User: The target is phosphohistidine phosphatase from Nitrosomonas.

Target sequence: MDLILWRHAEARDGFPDASRELTEKGLKQSQKIARWLKPRLPTNTRIVVSPAKRTQQTVQALTFEFETLDQVGTGAMPHAVLTAINWPYDDNTTIVVGHQPTLGKIASFLLYGDDAGLSVRKGSIWWFGCRHRNGQENIVLRAVLTPEVI

Starting minibinder: MRRREVEVRFKLRIDRELLEEVRRRGGMLRIDEIDVEIDGEVRRFRVALFLPEGRRVVFVFLFYRGSVSFLTLEDYDPNEENEIVARVPID

Structure prediction before any mutation:
Amino acid sequence: MDLILWRHAEARDGFPDASRELTEKGLKQSQKIARWLKPRLPTNTRIVVSPAKRTQQTVQALTFEFETLDQVGTGAMPHAVLTAINWPYDDNTTIVVGHQPTLGKIASFLLYGDDAGLSVRKGSIWWFGCRHRNGQENIVLRAVLTPEVI
Amino acid sequence: MRRREVEVRFKLRIDRELLEEVRRRGGMLRIDEIDVEIDGEVRRFRVALFLPEGRRVVFVFLFYRGSVSFLTLEDYDPNEENEIVARVPID
């Protein structure tokens, strides 16, 4: 199972938090990442998105066909996100569009086995793959991209 | 070209107390570091557990530098040390 962690792009300050929208820069960040993703995503890609407006707007640069799950919202626990998307059992690519520090803690665990958390920049993606071999799984980090470098 | 792999073998007691500690830590916990001699050098592996919610499985993760492997443990004995045998890429 491939897992793509996508942090929402730059958002305006505002209240309530769930209604905060992307800035013009945030919309452009989302479009850059979406253009990079489109030719690289398998046809069976599952897309799971936080209910927050800024995450909804981020993924809409890629597609309007996605699932909204409260379990990947702000304050979500890292293991609860992985459980909600049935990681690692599904035979697909799954995109989780969500928030820090949750995404960084998932990445930190998958790479180092700790809960320290990694810096996942606004609008960026972290793409993990699994290779099955000899009755076990090997995790690979396929890509880390920020909007600023593409 | 395939990466070189080594067999890593260790014992792990997965009792109720450990499982409860992992759950308190958010379902993910580094639990141990093991030292293995490979080619005359001592190499350190990290061991972590992941407990999916609502499932009776334990994922056992091994970390070595940039390599990450995991296996599923479904039929562990909570009253005994369970032997874990994994093959880990080291290149």

Reply: All structures and outcomes here are computed, not measured, with each effect drawn from a comparison of predicted interfaces.

User: The first step makes A48→L and R55→K in the binder. Strand residue A48 rests against target F109, while loop residue R55 hydrogen-bonds to target N86 and lies against Y89. What happens?

Reply: The pair ranks far worse, and no reliable binding arrangement emerges. Leucine may crowd F109, or lysine may lack arginine's hydrogen-bonding geometry, but the effects cannot be separated.

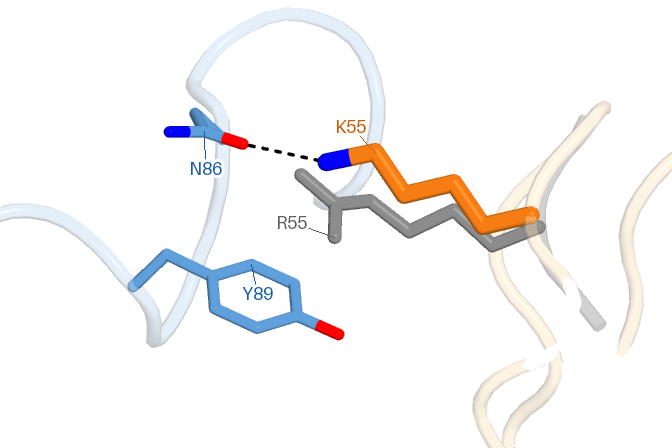
R55→K near target N86 and Y89, with the old side chain gray, the new one orange and target residues blue. Dashes in these pictures mark polar contacts in a single prediction; the text follows the consensus of the predictions, so the two can differ.

User: What about F61→H? This strand phenylalanine nestles among target W87, F109, L110 and I139.

Reply: Predicted binding is much weaker, with the binder's placement left uncertain. Histidine keeps a ring, but its polar nitrogens probably suit this hydrophobic patch poorly.

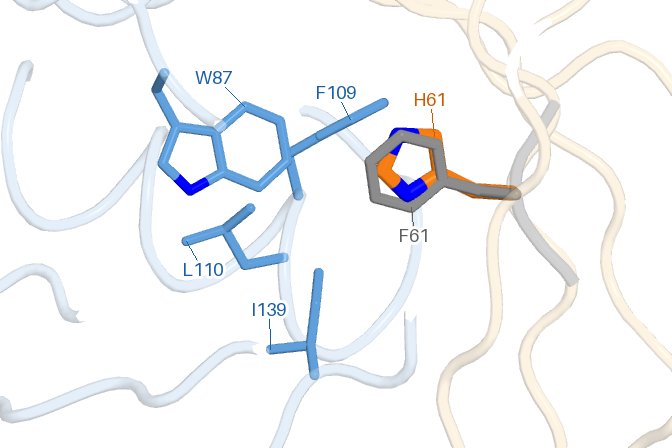
F61→H with target W87, F109, L110 and I139.

User: Next are two loop substitutions, E53→D and V57→K. E53 hydrogen-bonds to target H79, uses its backbone to bond to T83, and leans on both. V57 only grazes target Y89.

Reply: The calculation strongly disfavors them and yields no dependable complex. Aspartate may be too short to reach H79, though the lysine could also be responsible.

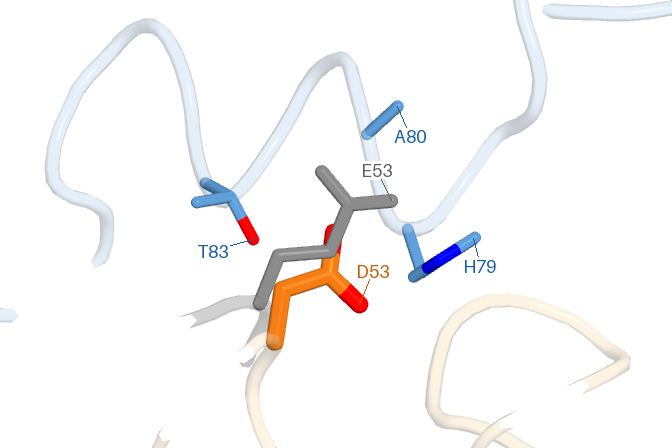
E53→D laid onto the earlier design's pose, with target H79, A80 and T83.

User: And F63→R with V68→A? F63 covers target F109, L111, Y112 and G113. On the neighboring strand, V68 touches target L110, L111 and I139, pairing backbones with I139.

Reply: This variant underperforms badly in silico and finds no convincing fit. One substitution adds charge and the other removes bulk, so both plausibly erode hydrophobic packing.

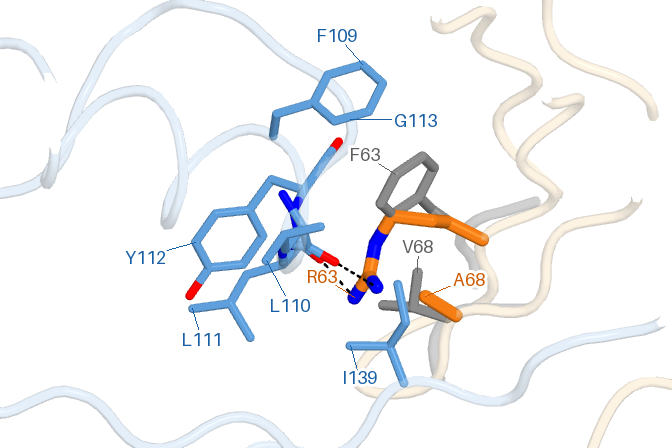
F63→R and V68→A with target F109 through G113 and I139.

User: How does V57→E fare, replacing the valine at the edge of target Y89?

Reply: It ranks better and becomes the working design. E57 lies against Y89 and hydrogen-bonds to it. A carboxylate is a good partner for a tyrosine hydroxyl, which likely explains the gain.

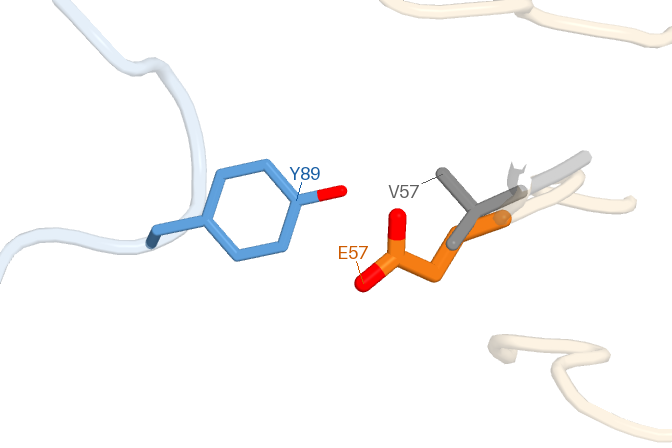
V57→E beside target Y89.

User: Now F70→P. The phenylalanine contacts target W87, P88, C130, E137 and I139, and its backbone hydrogen-bonds to that of E137.

Reply: Proline is predicted to destabilize the complex severely, leaving no trustworthy pose. It lacks both the aromatic ring and a backbone NH, so it probably disrupts packing and strand pairing together.

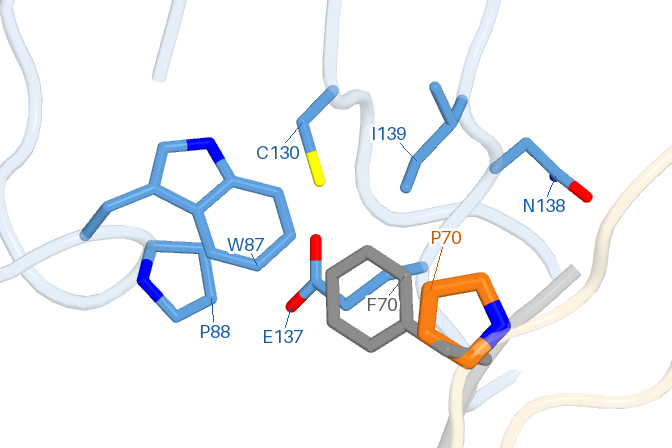
F70→P with target W87, P88, C130, E137, N138 and I139.

User: What if M28→I accompanies F63→R? Strand residue M28 sits against target P78, H79, L82 and F109, and F63 currently meets L111, Y112 and G113.

Reply: The result ranks far worse, without a credible docking position. Both variants carrying R63 fare badly, which casts suspicion on it, but it is never tested alone. Branched isoleucine may also fit poorly where flexible methionine lies.

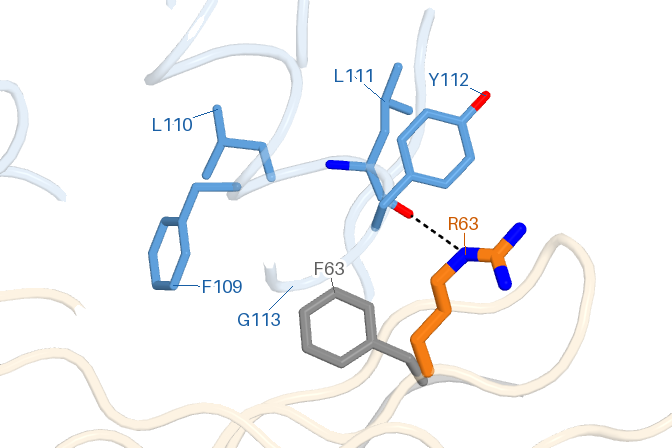
F63→R with target F109 through G113.

User: What does F70→W do in the site lined by target W87, P88, C130, E137 and I139?

Reply: Predicted binding is weaker. Tryptophan keeps the backbone bond to E137 and still touches P88, E137 and I139, but loses W87 and C130. The larger ring apparently cannot settle in as phenylalanine does.

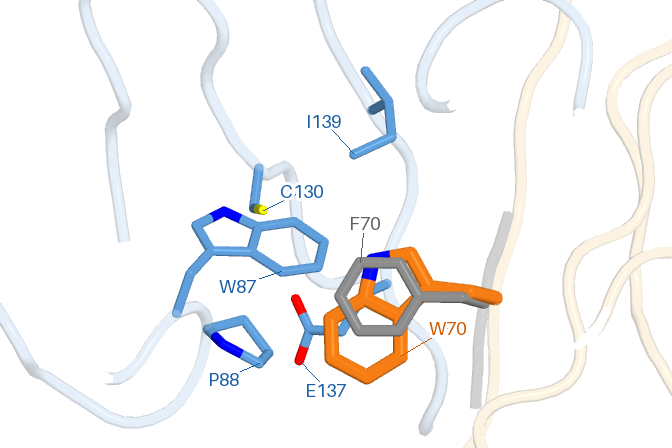
F70→W with target W87, P88, C130, E137 and I139.

User: Consider V22→A and A86→F. Helix residue V22 has no lasting contact with the target, and strand residue A86 just brushes target Q136.

Reply: Together they outperform the working design in silico, and both are carried forward. A22 stays off the interface and F86 still only skims Q136, while binder R46 gains a salt bridge to target D114. The effect may be indirect, and neither substitution can be credited alone.

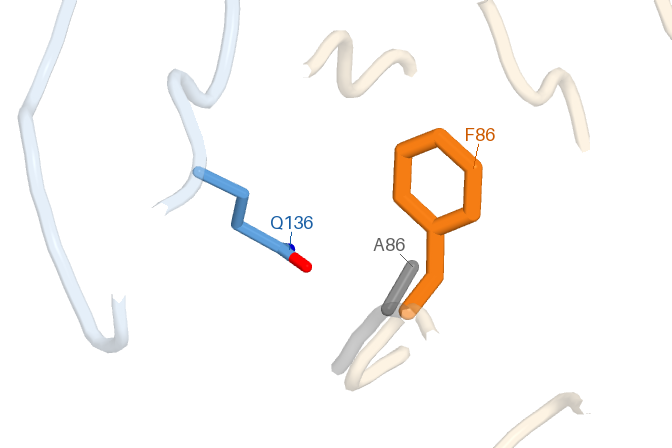
A86→F near target Q136.

User: Then come R43→Y and A48→S, on the same strand. R43 makes no persistent target contact, and A48 touches target F109.

Reply: The ranking is essentially unchanged, so neither is kept. Y43 remains uninvolved, while S48 touches F109 and G113 and hydrogen-bonds to the G113 backbone. Binder F86 settles against target Q136, but binder R46 loses its bonds to Y112 and D114, and binder P52 leaves Y89. Gains and losses may cancel.

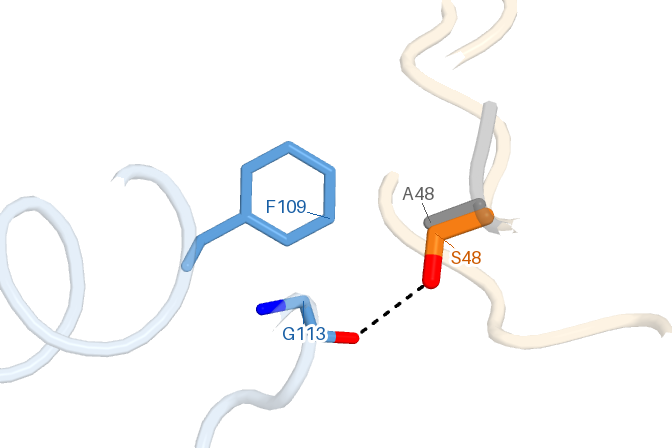
A48→S with target F109 and G113.

User: What about R30→T, where the strand arginine makes only glancing contact with target G113?

Reply: The calculation is about indifferent, and the working design stands. T30 hydrogen-bonds to the G113 backbone and binder R46 moves against G113, while binder P52 loses target Y89. An added hydrogen bond need not improve the whole interface.

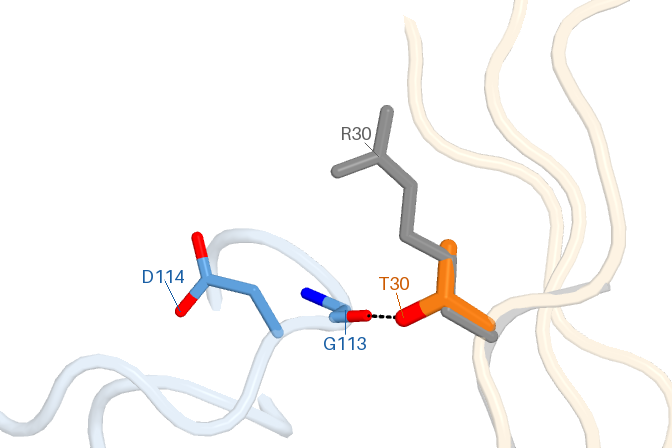
R30→T with target G113 and D114.

User: Suppose L29→M is combined with A48→S. Strand residue L29 lightly touches target F109, the residue A48 rests on.

Reply: This pair is predicted to stabilize the complex and joins the working design. M29 grazes F109 and G113, and S48 again contacts both and bonds to the G113 backbone. Binder R30 now bonds to the target Y112 backbone, while binder E53 and F61 gain packing with H79 and L110, respectively. Binder R46 gives up Y112 and D114, and P52 gives up Y89.

Serine probably fits because it is small and can reach a backbone partner. It brought no net gain alongside Y43, however, so the benefit may depend on M29 or on the combination.

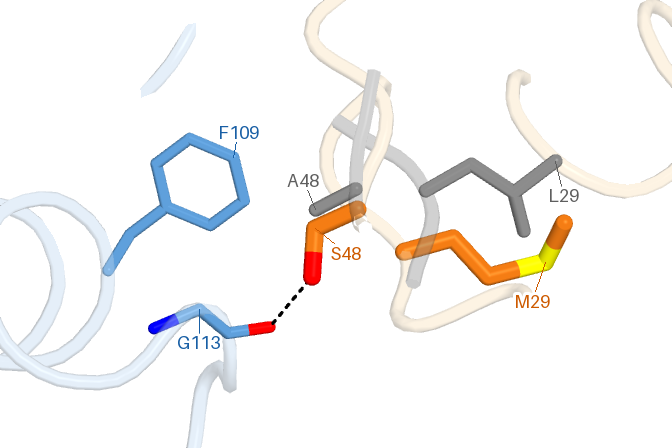
A48→S and L29→M with target F109 and G113.

User: And L49→M? This strand leucine has only marginal contact with target F109.

Reply: It ranks about level and is not adopted. Methionine is just as peripheral, although binder R55 picks up a hydrogen bond to the target T83 backbone. Either hydrophobic side chain seems to serve here.

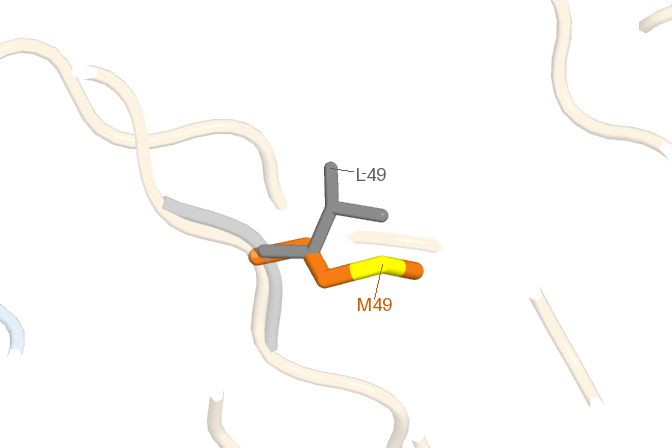
L49→M, with no target residue close enough to draw.

User: How about M29→H, given that the methionine skims target F109 and G113?

Reply: Histidine is disfavored by the calculation. It grazes only F109. Binder R30 loses its bond to the target Y112 backbone, binder R46 takes over that bond and leans on Y112, and binder R55 rests against Y89. These contacts do not clearly explain the decline, though a polar ring may disturb the binder's own packing.

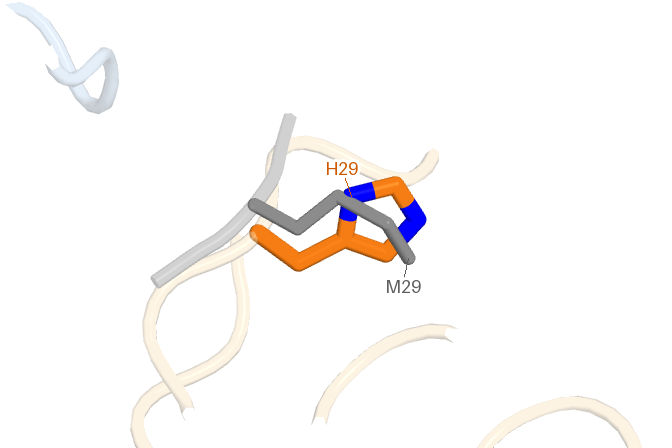
M29→H, with no target residue near enough to show.

User: What follows from E53→D with F86→V? E53 now lies against target H79, A80 and T83, with its backbone bonded to T83. F86 brushes target Q136.

Reply: Predicted binding is far weaker, and the binder shifts position. Neither new residue keeps a steady target contact. Binder E57 also loses its bond to Y89, while F61 parts from L110 and R87 from N134. Both variants containing D53 rank far worse, suggesting that glutamate's length matters, but each carries a second substitution.

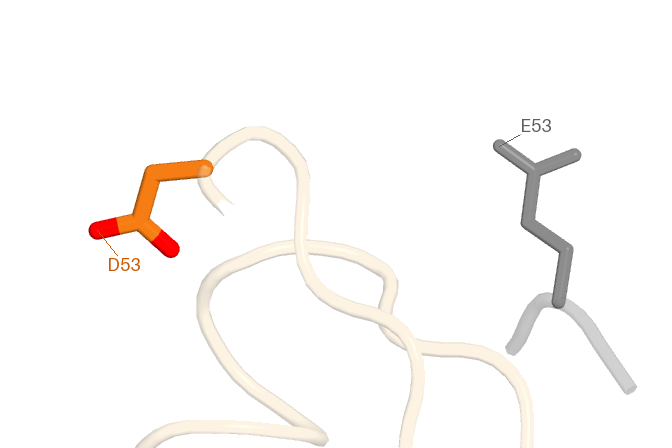
E53→D, with the old binder laid onto the new pose and no target residue close enough to draw.

User: Which design is best overall?

Reply: The one carrying V22→A, L29→M, A48→S, V57→E and A86→F. It ranks far better than the start, and its interface is confidently predicted.

Final sequence: MRRREVEVRFKLRIDRELLEEARRRGGMMRIDEIDVEIDGEVRRFRVSLFLPEGRREVFVFLFYRGSVSFLTLEDYDPNEENEIVFRVPID

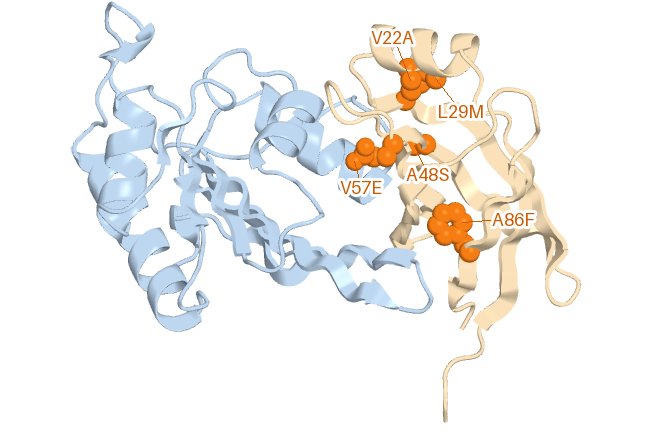
The final complex, with the target pale blue, the binder pale orange and side chains that differ from the start as orange spheres.

User: So what does this target want from a binder?

Reply: The predictions favor hydrophobic side chains across the target surface around L82, W87, P88, F109 and I139, supplied by binder M28, F50, F59, F61, F63, V68 and F70. The clearest evidence is for phenylalanine at 61 and 70, while M28, F63 and V68 are changed only in pairs, and F50 and F59 never. Binder V68 and F70 also pair backbones with target I139 and E137.

Around that core, the predictions favor glutamate at binder 57 for target Y89, and a small serine at 48 for the G113 backbone when combined with M29. The favored design also retains E53 beside target H79 and T83, and R55 bonded to N86.

They argue against histidine at binder 29 or 61 and proline or tryptophan at 70. Less certainly, because these appear only in pairs, they also disfavor arginine at 63, aspartate at 53 and a bulky leucine at 48.